The binder covers a patch of bacterial S-adenosylmethionine decarboxylase proenzyme made up of one helix face, the loop and strand that follow it, and part of a second helix. The binder is a nanobody of 121 residues. All structures and binding effects described here are predicted by computer, and none is measured in a laboratory.

Target sequence: MNTVGMHCILELKGCPAHLLDDEQHILSSMARASETAMSTLLNLSSHKFEPQGVTALALLAESHISIHTWPESGYAAVDIFTCGETARPRLACEYLIEQLQAQDHTLTVLPRGNGCGCHLPLTQPEEATLWQVQN

Starting nanobody: EVQLVESGGGLVQPGGSLTLSCAASGSSFIIGSMAWYRQAPGKKRELVAGILSNGNAYYMDSVKGRFTISRDNAKNSVYLQMNSLRAEDTAVYYCTALARNLVTGKYYDYWGQGTLVTVSS

Co-folded model of the target and the binder:
Amino acid sequence: MNTVGMHCILELKGCPAHLLDDEQHILSSMARASETAMSTLLNLSSHKFEPQGVTALALLAESHISIHTWPESGYAAVDIFTCGETARPRLACEYLIEQLQAQDHTLTVLPRGNGCGCHLPLTQPEEATLWQVQN
Amino acid sequence: EVQLVESGGGLVQPGGSLTLSCAASGSSFIIGSMAWYRQAPGKKRELVAGILSNGNAYYMDSVKGRFTISRDNAKNSVYLQMNSLRAEDTAVYYCTALARNLVTGKYYDYWGQGTLVTVSS
């Protein structure tokens, strides 16, 4: 029985606060993480909070990557959901662990859609997408 | 292994323009996203602009409207057109790329040696 996707719930702990508060580093890391997952990035958004903290979202053709940081606690909450047979969301997790210099992490992997087909009914052409980094 | 070589840095007056280039070379790799970072003396290295393999680009706010990133996938090259340069744009500019090693299937970040841009009257 095959699952249609893999949902990685990644807790990053002991990250340097300055990396977790660096919106530009988070965005670059998200963009590159999507490529390590062999995924197609469609849109990238972020928001920097006062006094600190970043939320970033990557929309993928294969679903998404999200991150929310608490620099004061050295903590980041990451979830990566991908569907399809070629996606490698664990590689995105490994990349983010390294880029945010986590001292420790917890990874929970949940199979999704057991017994259902989670391939997009029509493959959409990959179009060039311009996106903006929010400040 | 991938090597990145930047070029195009130099001395320019405020309000001037420069184009930076970076070419990736090596064997058994596919270049993914490419980006430019910069580091001014005494400051942390910061992202300037990035571009995905499909051409989608993103910029830090301070350079939006002044800088344009582009790429030529056939040459594995990335370019940064810098217009309306200001003294605060003075920095060493570094090219960086994510590349997939075709033998191992793994992704690695690569960095160039940097090219100096000086904006001074």

Residues are numbered sequentially along each chain, not by an antibody scheme. At the start, the nanobody's CDR1 and CDR3 loops meet target Arg32 and Glu35 on the first helix, CDR2 lies against target Ala31 and Leu41, and the framework reaches target Gln24 and Ser28. Each round makes changes to the incumbent, the best nanobody so far.

Problem 1. What follows from Tyr58Met in CDR2 with Ala97Trp and Arg100Leu in CDR3?

Solution. Binding is predicted to weaken greatly, so the starting design stays. Its Tyr58 rests against target Ala31, while Ala97 and Arg100 only graze target Arg32 and Met38, respectively. The variant cannot be placed reliably, so crowding by the bulky tryptophan is only a possible cause.

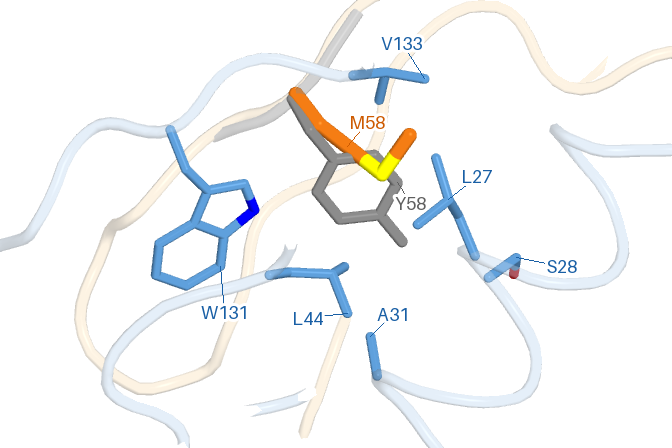
Tyr58Met is overlaid on the earlier pose near target Ala31 and Leu44, with the old side chain gray, the new one orange and target residues blue. Here and below, any dashes link polar atoms that lie close in one sampled model; only those that persist from model to model count as bonds in the text.

Problem 2. How does the nanobody fare with Ser33Thr in CDR1 and Asn56Gln in CDR2?

Solution. The result is a predicted loss, and neither change is kept. Binder Ser33 hydrogen-bonds to target Arg32 and Glu35, and Asn56 brushes target Leu41 and Leu42. Both changes are conservative, and without a dependable model of the new complex the loss goes unexplained.

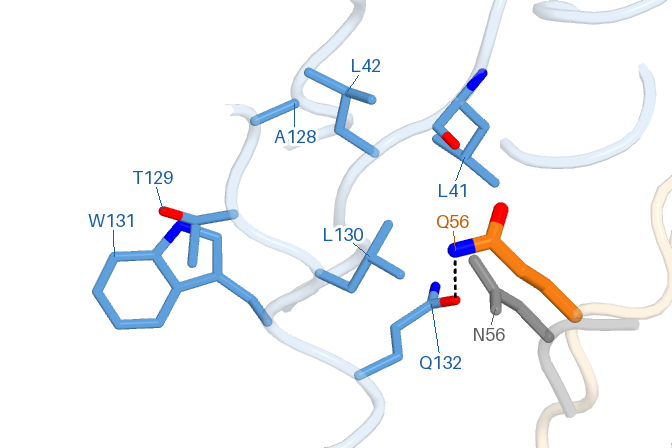
Asn56Gln is shown with target Leu41 and Leu42.

Problem 3. What is the effect of Ser53Glu in CDR2 with Arg100Ala and Asp109Asn in CDR3?

Solution. A large predicted loss leaves the incumbent in place. Binder Asp109 forms a salt bridge with target Arg32 and hydrogen bonds with target Tyr95 and Gln99. Asparagine lacks the charge for that bridge, and a glutamate at 53 could repel nearby target Glu35. Either may matter, but the variant's position is uncertain.

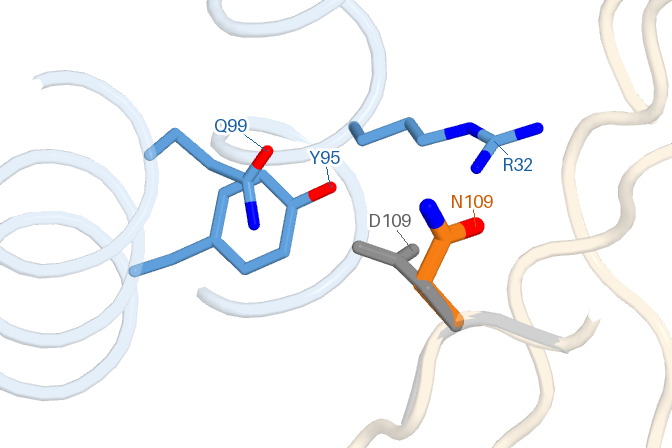
Asp109Asn is overlaid on the earlier pose beside target Arg32, Tyr95 and Gln99.

Problem 4. How do the neighbouring CDR2 changes Tyr58His and Tyr59Asn affect binding?

Solution. They are predicted to weaken it sharply and are dropped. Binder Tyr58 covers target Ala31, whereas Tyr59 has no lasting contact. A smaller, more polar ring may cover alanine less well, though no trustworthy pose confirms this.

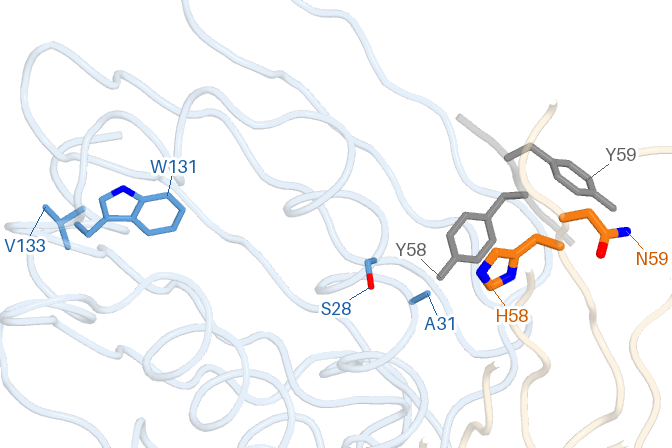
Tyr58His and Tyr59Asn appear with target Ser28 and Ala31.

Problem 5. What happens with Arg100Lys and Lys106Tyr in CDR3?

Solution. Predicted binding weakens, and the incumbent stands. Binder Arg100 only skims target Met38, and Lys106 has no steady partner on the target. These sparse contacts do not explain the loss, and the variant has no reliable placement.

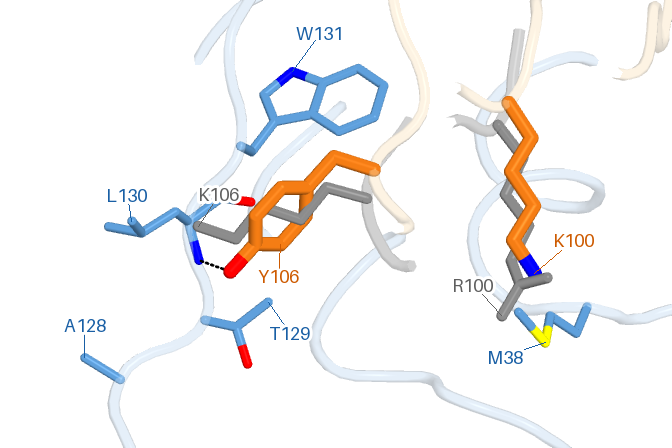
Arg100Lys and Lys106Tyr appear with target Met38 and Ala128 to Trp131.

Problem 6. What comes of Leu98Phe and Tyr107Phe in CDR3?

Solution. The pair is predicted to strengthen binding and is carried forward. Binder Leu98 lies against target Arg32, Glu35 and Thr36; Phe98 keeps the first two and trades Thr36 for Tyr95 on the second helix. Binder Phe107 still covers target Glu35 and Thr36 but gives up tyrosine's hydrogen bond to the Glu35 backbone.

Elsewhere, binder Asn56 gains a hydrogen bond to the target Leu42 backbone, while binder Thr96 and Asp109 lose theirs to target Arg32 and Tyr95, respectively. Better nonpolar packing may outweigh the lost bonds, but neither change can be credited alone.

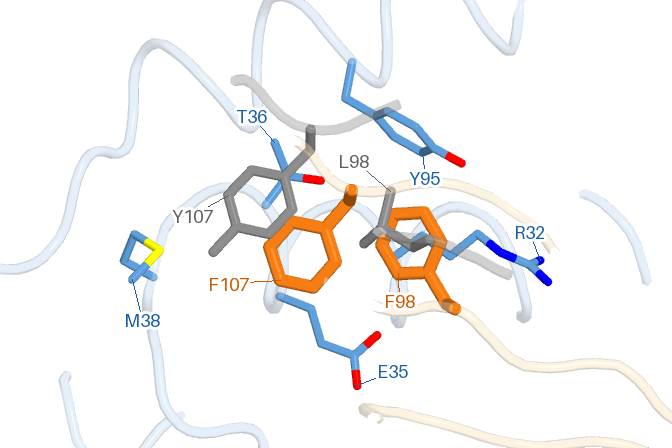
Leu98Phe and Tyr107Phe are shown with target Arg32, Glu35, Thr36 and Tyr95.

Problem 7. How does the incumbent respond to Ser33Leu and Asn56Phe?

Solution. A large predicted gain makes this variant the incumbent. Binder Leu33 gives up serine's side-chain hydrogen bond to target Glu35, keeps the backbone one, and settles against target Ala31 and Arg32. Binder Phe56 exchanges a hydrogen bond to the target Leu42 backbone for packing along target Leu41, Leu42, Asn43 and Leu44. Burying this leucine-rich stretch under a ring plausibly helps, although the two changes are not separated.

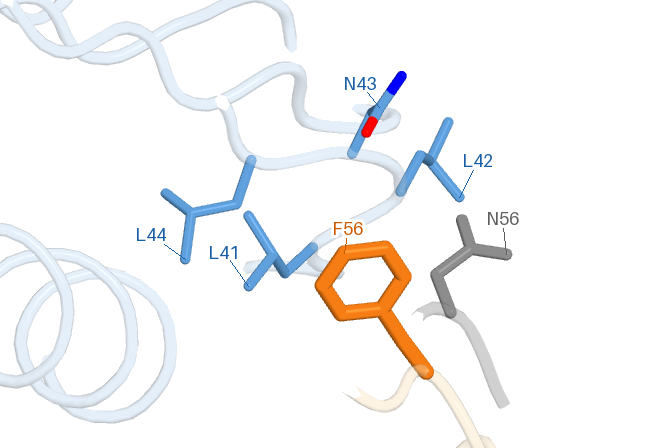
Asn56Phe is shown beside target Leu41 to Leu44.

Problem 8. What do Gly32Pro in CDR1 and Phe98Leu do together?

Solution. They are predicted to weaken binding greatly and are discarded. Binder Pro32 presses on target Glu35, which glycine hardly reaches, and the backbone hydrogen bond from binder Leu33 to that glutamate disappears. Leu98 loses the ring's contacts with target Thr36 and Tyr95. Rigid proline may distort CDR1, but the blame cannot be divided.

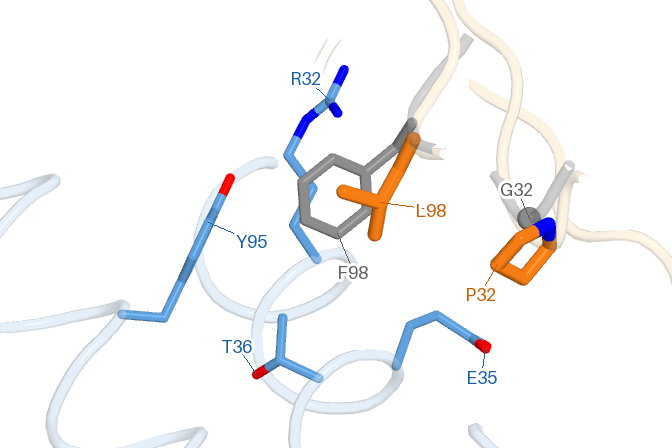
Phe98Leu and Gly32Pro appear with target Arg32, Glu35, Thr36 and Tyr95.

Problem 9. Where does Phe56Gln lead when paired with Phe98Leu?

Solution. It leads to a large predicted loss, so the incumbent remains. Binder Gln56 hydrogen-bonds to the target Leu41 backbone in place of the ring's broad packing. Leu98 retains target Arg32, Glu35 and Tyr95 but loses Thr36. Uncovering the strand seems the likelier cause, and new hydrogen bonds from binder Ser53 to target Glu35 evidently do not compensate.

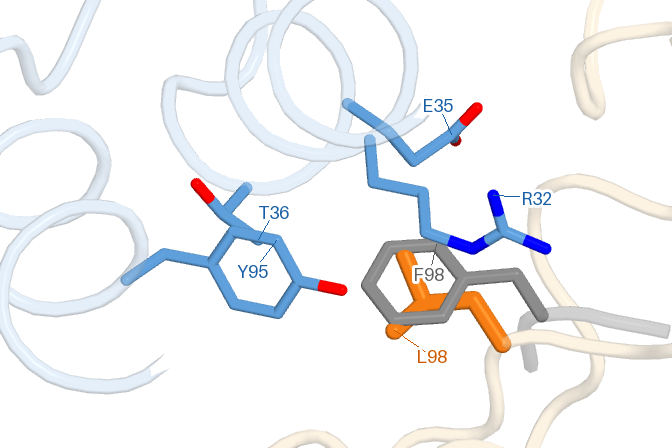
Phe98Leu is shown with target Arg32, Glu35, Thr36 and Tyr95.

Problem 10. What is the outcome of Leu33Ile with Leu52Arg in CDR2?

Solution. Binding is predicted to weaken, and both are set aside. Binder Arg52 keeps leucine's contacts with target Glu35 and Leu41, adding a salt bridge to Glu35 and hydrogen bonds to target Ser34 and the Ser39 backbone. Binder Ile33 still touches target Ala31 and Arg32 but loses its backbone bond to Glu35. That loss, or the cost of stripping water from arginine, may outweigh the additions.

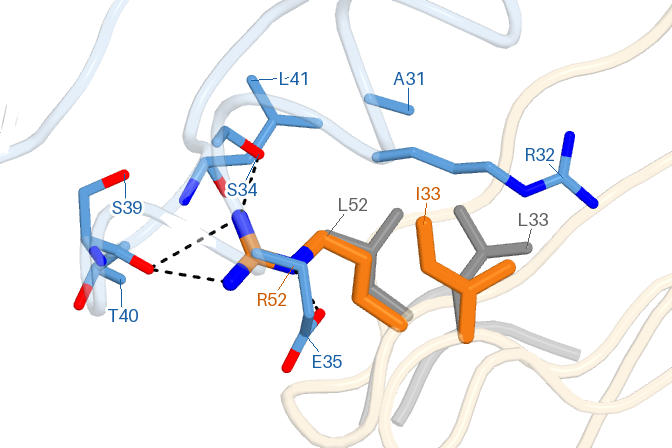
Leu52Arg and Leu33Ile appear with target Ala31, Ser34, Glu35, Ser39 and Leu41.

Problem 11. How does CDR3 take Phe98Gln, Arg100Tyr and Asp109Gly?

Solution. The predicted loss is large, and the incumbent holds. Binder Phe98 and Asp109 both lie against target Arg32, so removing the ring and the charge together probably leaves that arginine poorly held. The new contacts cannot be modelled with confidence.

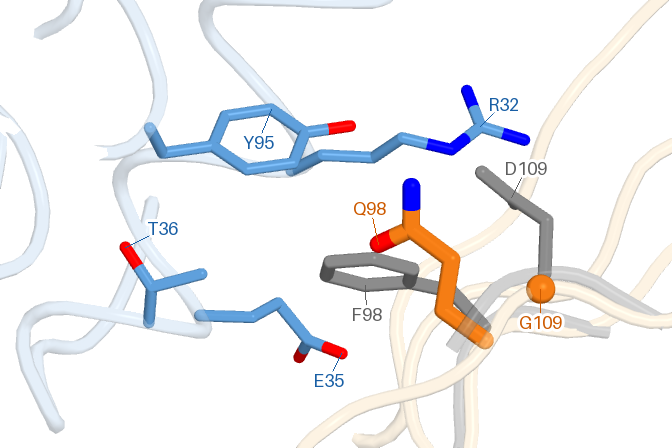
Phe98Gln and Asp109Gly are overlaid on the earlier pose near target Arg32 and Tyr95.

Problem 12. What results from Gly32Asn in CDR1 with Ser53Asn and Asn54Leu in CDR2?

Solution. Predicted binding weakens steeply, and nothing is kept. Binder Asn32 gains a hydrogen bond to target Glu35, but Leu33 loses its backbone bond there, and Asn53 has no steady contact. Binder Leu54 merely grazes target Thr40, whereas asparagine bonds to the target Leu41 backbone. The forfeited backbone bonds may be worth more than the new bond.

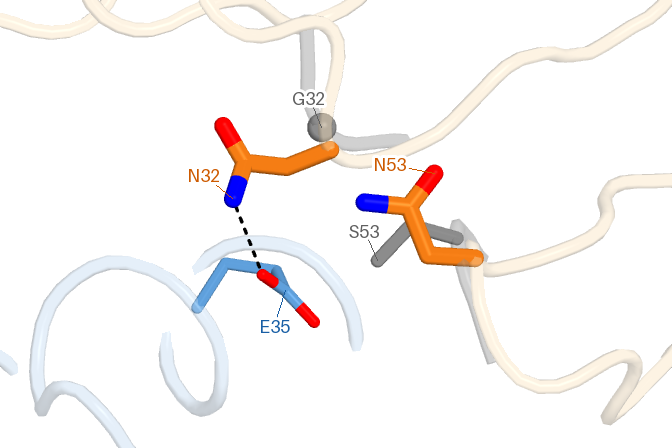
Gly32Asn and Ser53Asn are shown with target Glu35.

Problem 13. How do Phe98Asp, Arg100Tyr and Phe107His compare with the incumbent?

Solution. They bring a large predicted loss and are dropped. Binder Asp98 contacts only target Arg32, giving up Glu35, Thr36 and Tyr95. His107 just brushes the helix that phenylalanine lies against, and Tyr100 finds no steady partner. This part of the target apparently prefers nonpolar cover despite its charges.

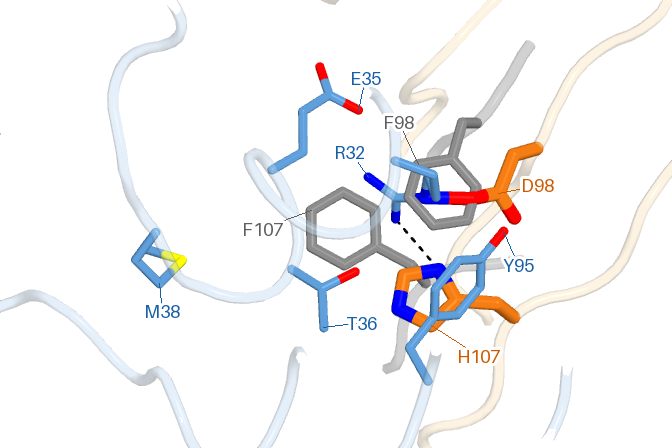
Phe98Asp and Phe107His appear with target Arg32, Glu35, Thr36 and Tyr95.

Problem 14. What about Phe98Val with Phe107Gln?

Solution. This pair is predicted to weaken binding greatly, leaving the incumbent unchanged. Both binder rings cover target Glu35 and Thr36. Valine may be too short and glutamine too polar to replace them, though the variant yields no dependable pose.

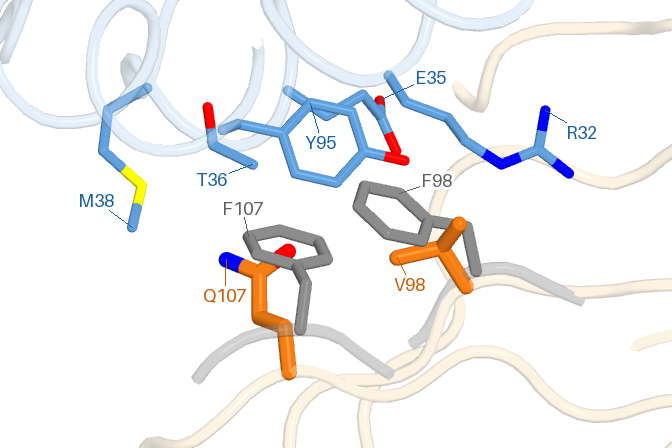
Phe98Val and Phe107Gln are overlaid on the earlier pose near target Glu35, Thr36 and Tyr95.

Problem 15. What follows from binder Ser28Asn in CDR1 with Leu52Ala and Phe98Leu?

Solution. There is a predicted gain, and all three changes are carried forward. Binder position 28 has no steady contact before or after. Ala52 keeps target Leu41 but releases Glu35, which gains a hydrogen bond from binder Ser53. Leu98 here reaches all of phenylalanine's partners, and binder Asp109 regains its hydrogen bond to target Tyr95.

Alanine may give the interface room to settle. Leucine can evidently serve at 98, suggesting that the losses in rounds 8 and 9 depend on the changes that accompany it.

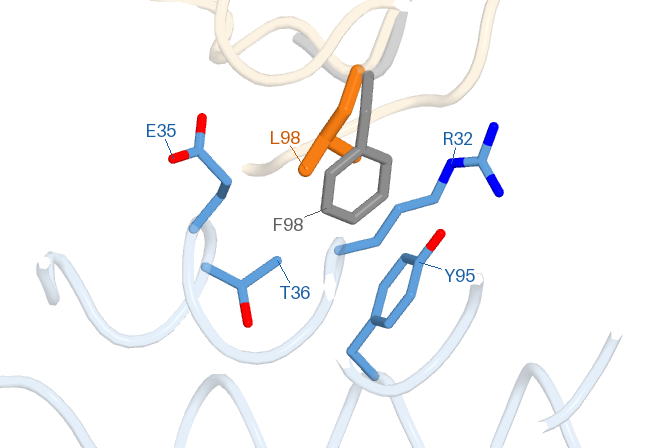
Phe98Leu is shown near target Arg32, Glu35, Thr36 and Tyr95, with the old binder overlaid on the new pose.

Problem 16. What is the effect of Tyr58Asn, Tyr59Ser and Phe107Thr?

Solution. A large predicted loss keeps the incumbent in place. Binder Tyr58 now covers target Ala31 and Leu44, and Phe107 covers target Glu35, Thr36 and Met38. Small polar side chains probably cannot span these surfaces, but the variant's placement is unresolved.

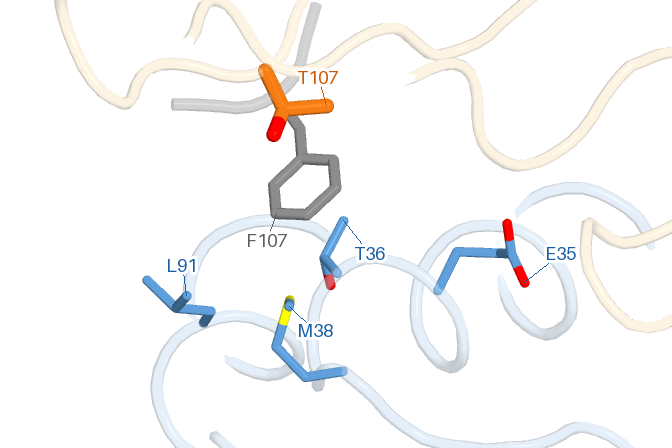
Phe107Thr is overlaid on the earlier pose beside target Glu35, Thr36 and Met38.

Problem 17. How does the nanobody fare with Gly32Leu and Leu33Thr in CDR1 and Val103Pro in CDR3?

Solution. Predicted binding is essentially unchanged, so the incumbent stays. Binder Leu32 gains packing against target Glu35, while Leu98 and Phe107 lose theirs. Thr33 gives up target Ala31 but keeps its backbone bond to Glu35 and adds a side-chain one. Position 103 still has no steady contact. The gains and losses seem to cancel.

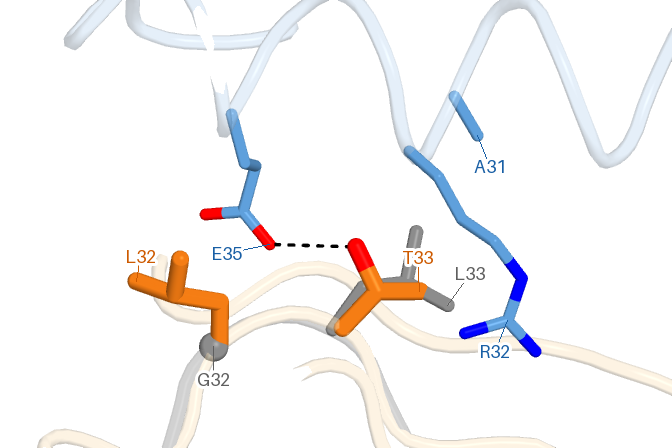
Leu33Thr and Gly32Leu appear with target Ala31, Arg32 and Glu35.

The best design is the incumbent from round 15, with a confidently modelled interface and a large predicted gain over the start. It carries Ser28Asn, Ser33Leu, Leu52Ala, Asn56Phe and Tyr107Phe, with position 98 back at leucine.

Final nanobody: EVQLVESGGGLVQPGGSLTLSCAASGSNFIIGLMAWYRQAPGKKRELVAGIASNGFAYYMDSVKGRFTISRDNAKNSVYLQMNSLRAEDTAVYYCTALARNLVTGKFYDYWGQGTLVTVSS

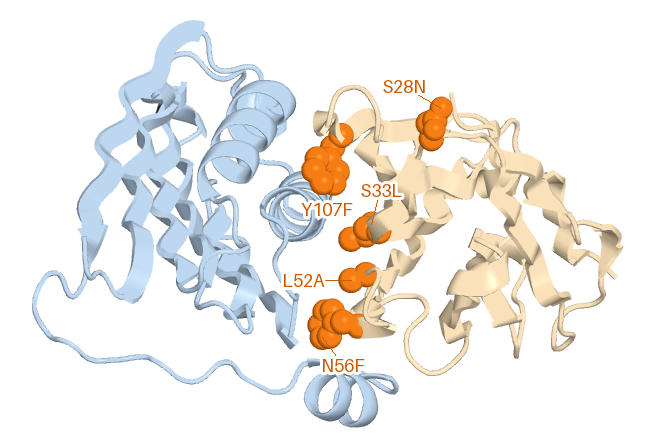
The final complex shows the target in pale blue and the binder in pale orange, with side chains that differ from the start as orange spheres.

Against this target, the predictions favor broad nonpolar cover held by well-placed polar anchors. On the strand side, they favor aromatic rings: binder Phe56 along target Leu41 to Leu44, and Tyr58 over target Ala31 and Leu44. Over target Arg32, Glu35 and Thr36, they favor leucine or phenylalanine at binder 98 and phenylalanine at 107. Leucine suits binder 33, although threonine is tolerated alongside Leu32, and alanine suffices at 52.

The favored anchors are binder Asp109 to target Arg32, the backbone of binder 33 to target Glu35, and binder Asn54 to the target Leu41 backbone. Since every round combines changes, these preferences remain inferences. The predictions argue against small or polar replacements at binder 56, 58, 98 and 107, against removing the charge at 109, and against CDR1 changes that break the backbone bond to target Glu35, even when new hydrogen bonds form in exchange.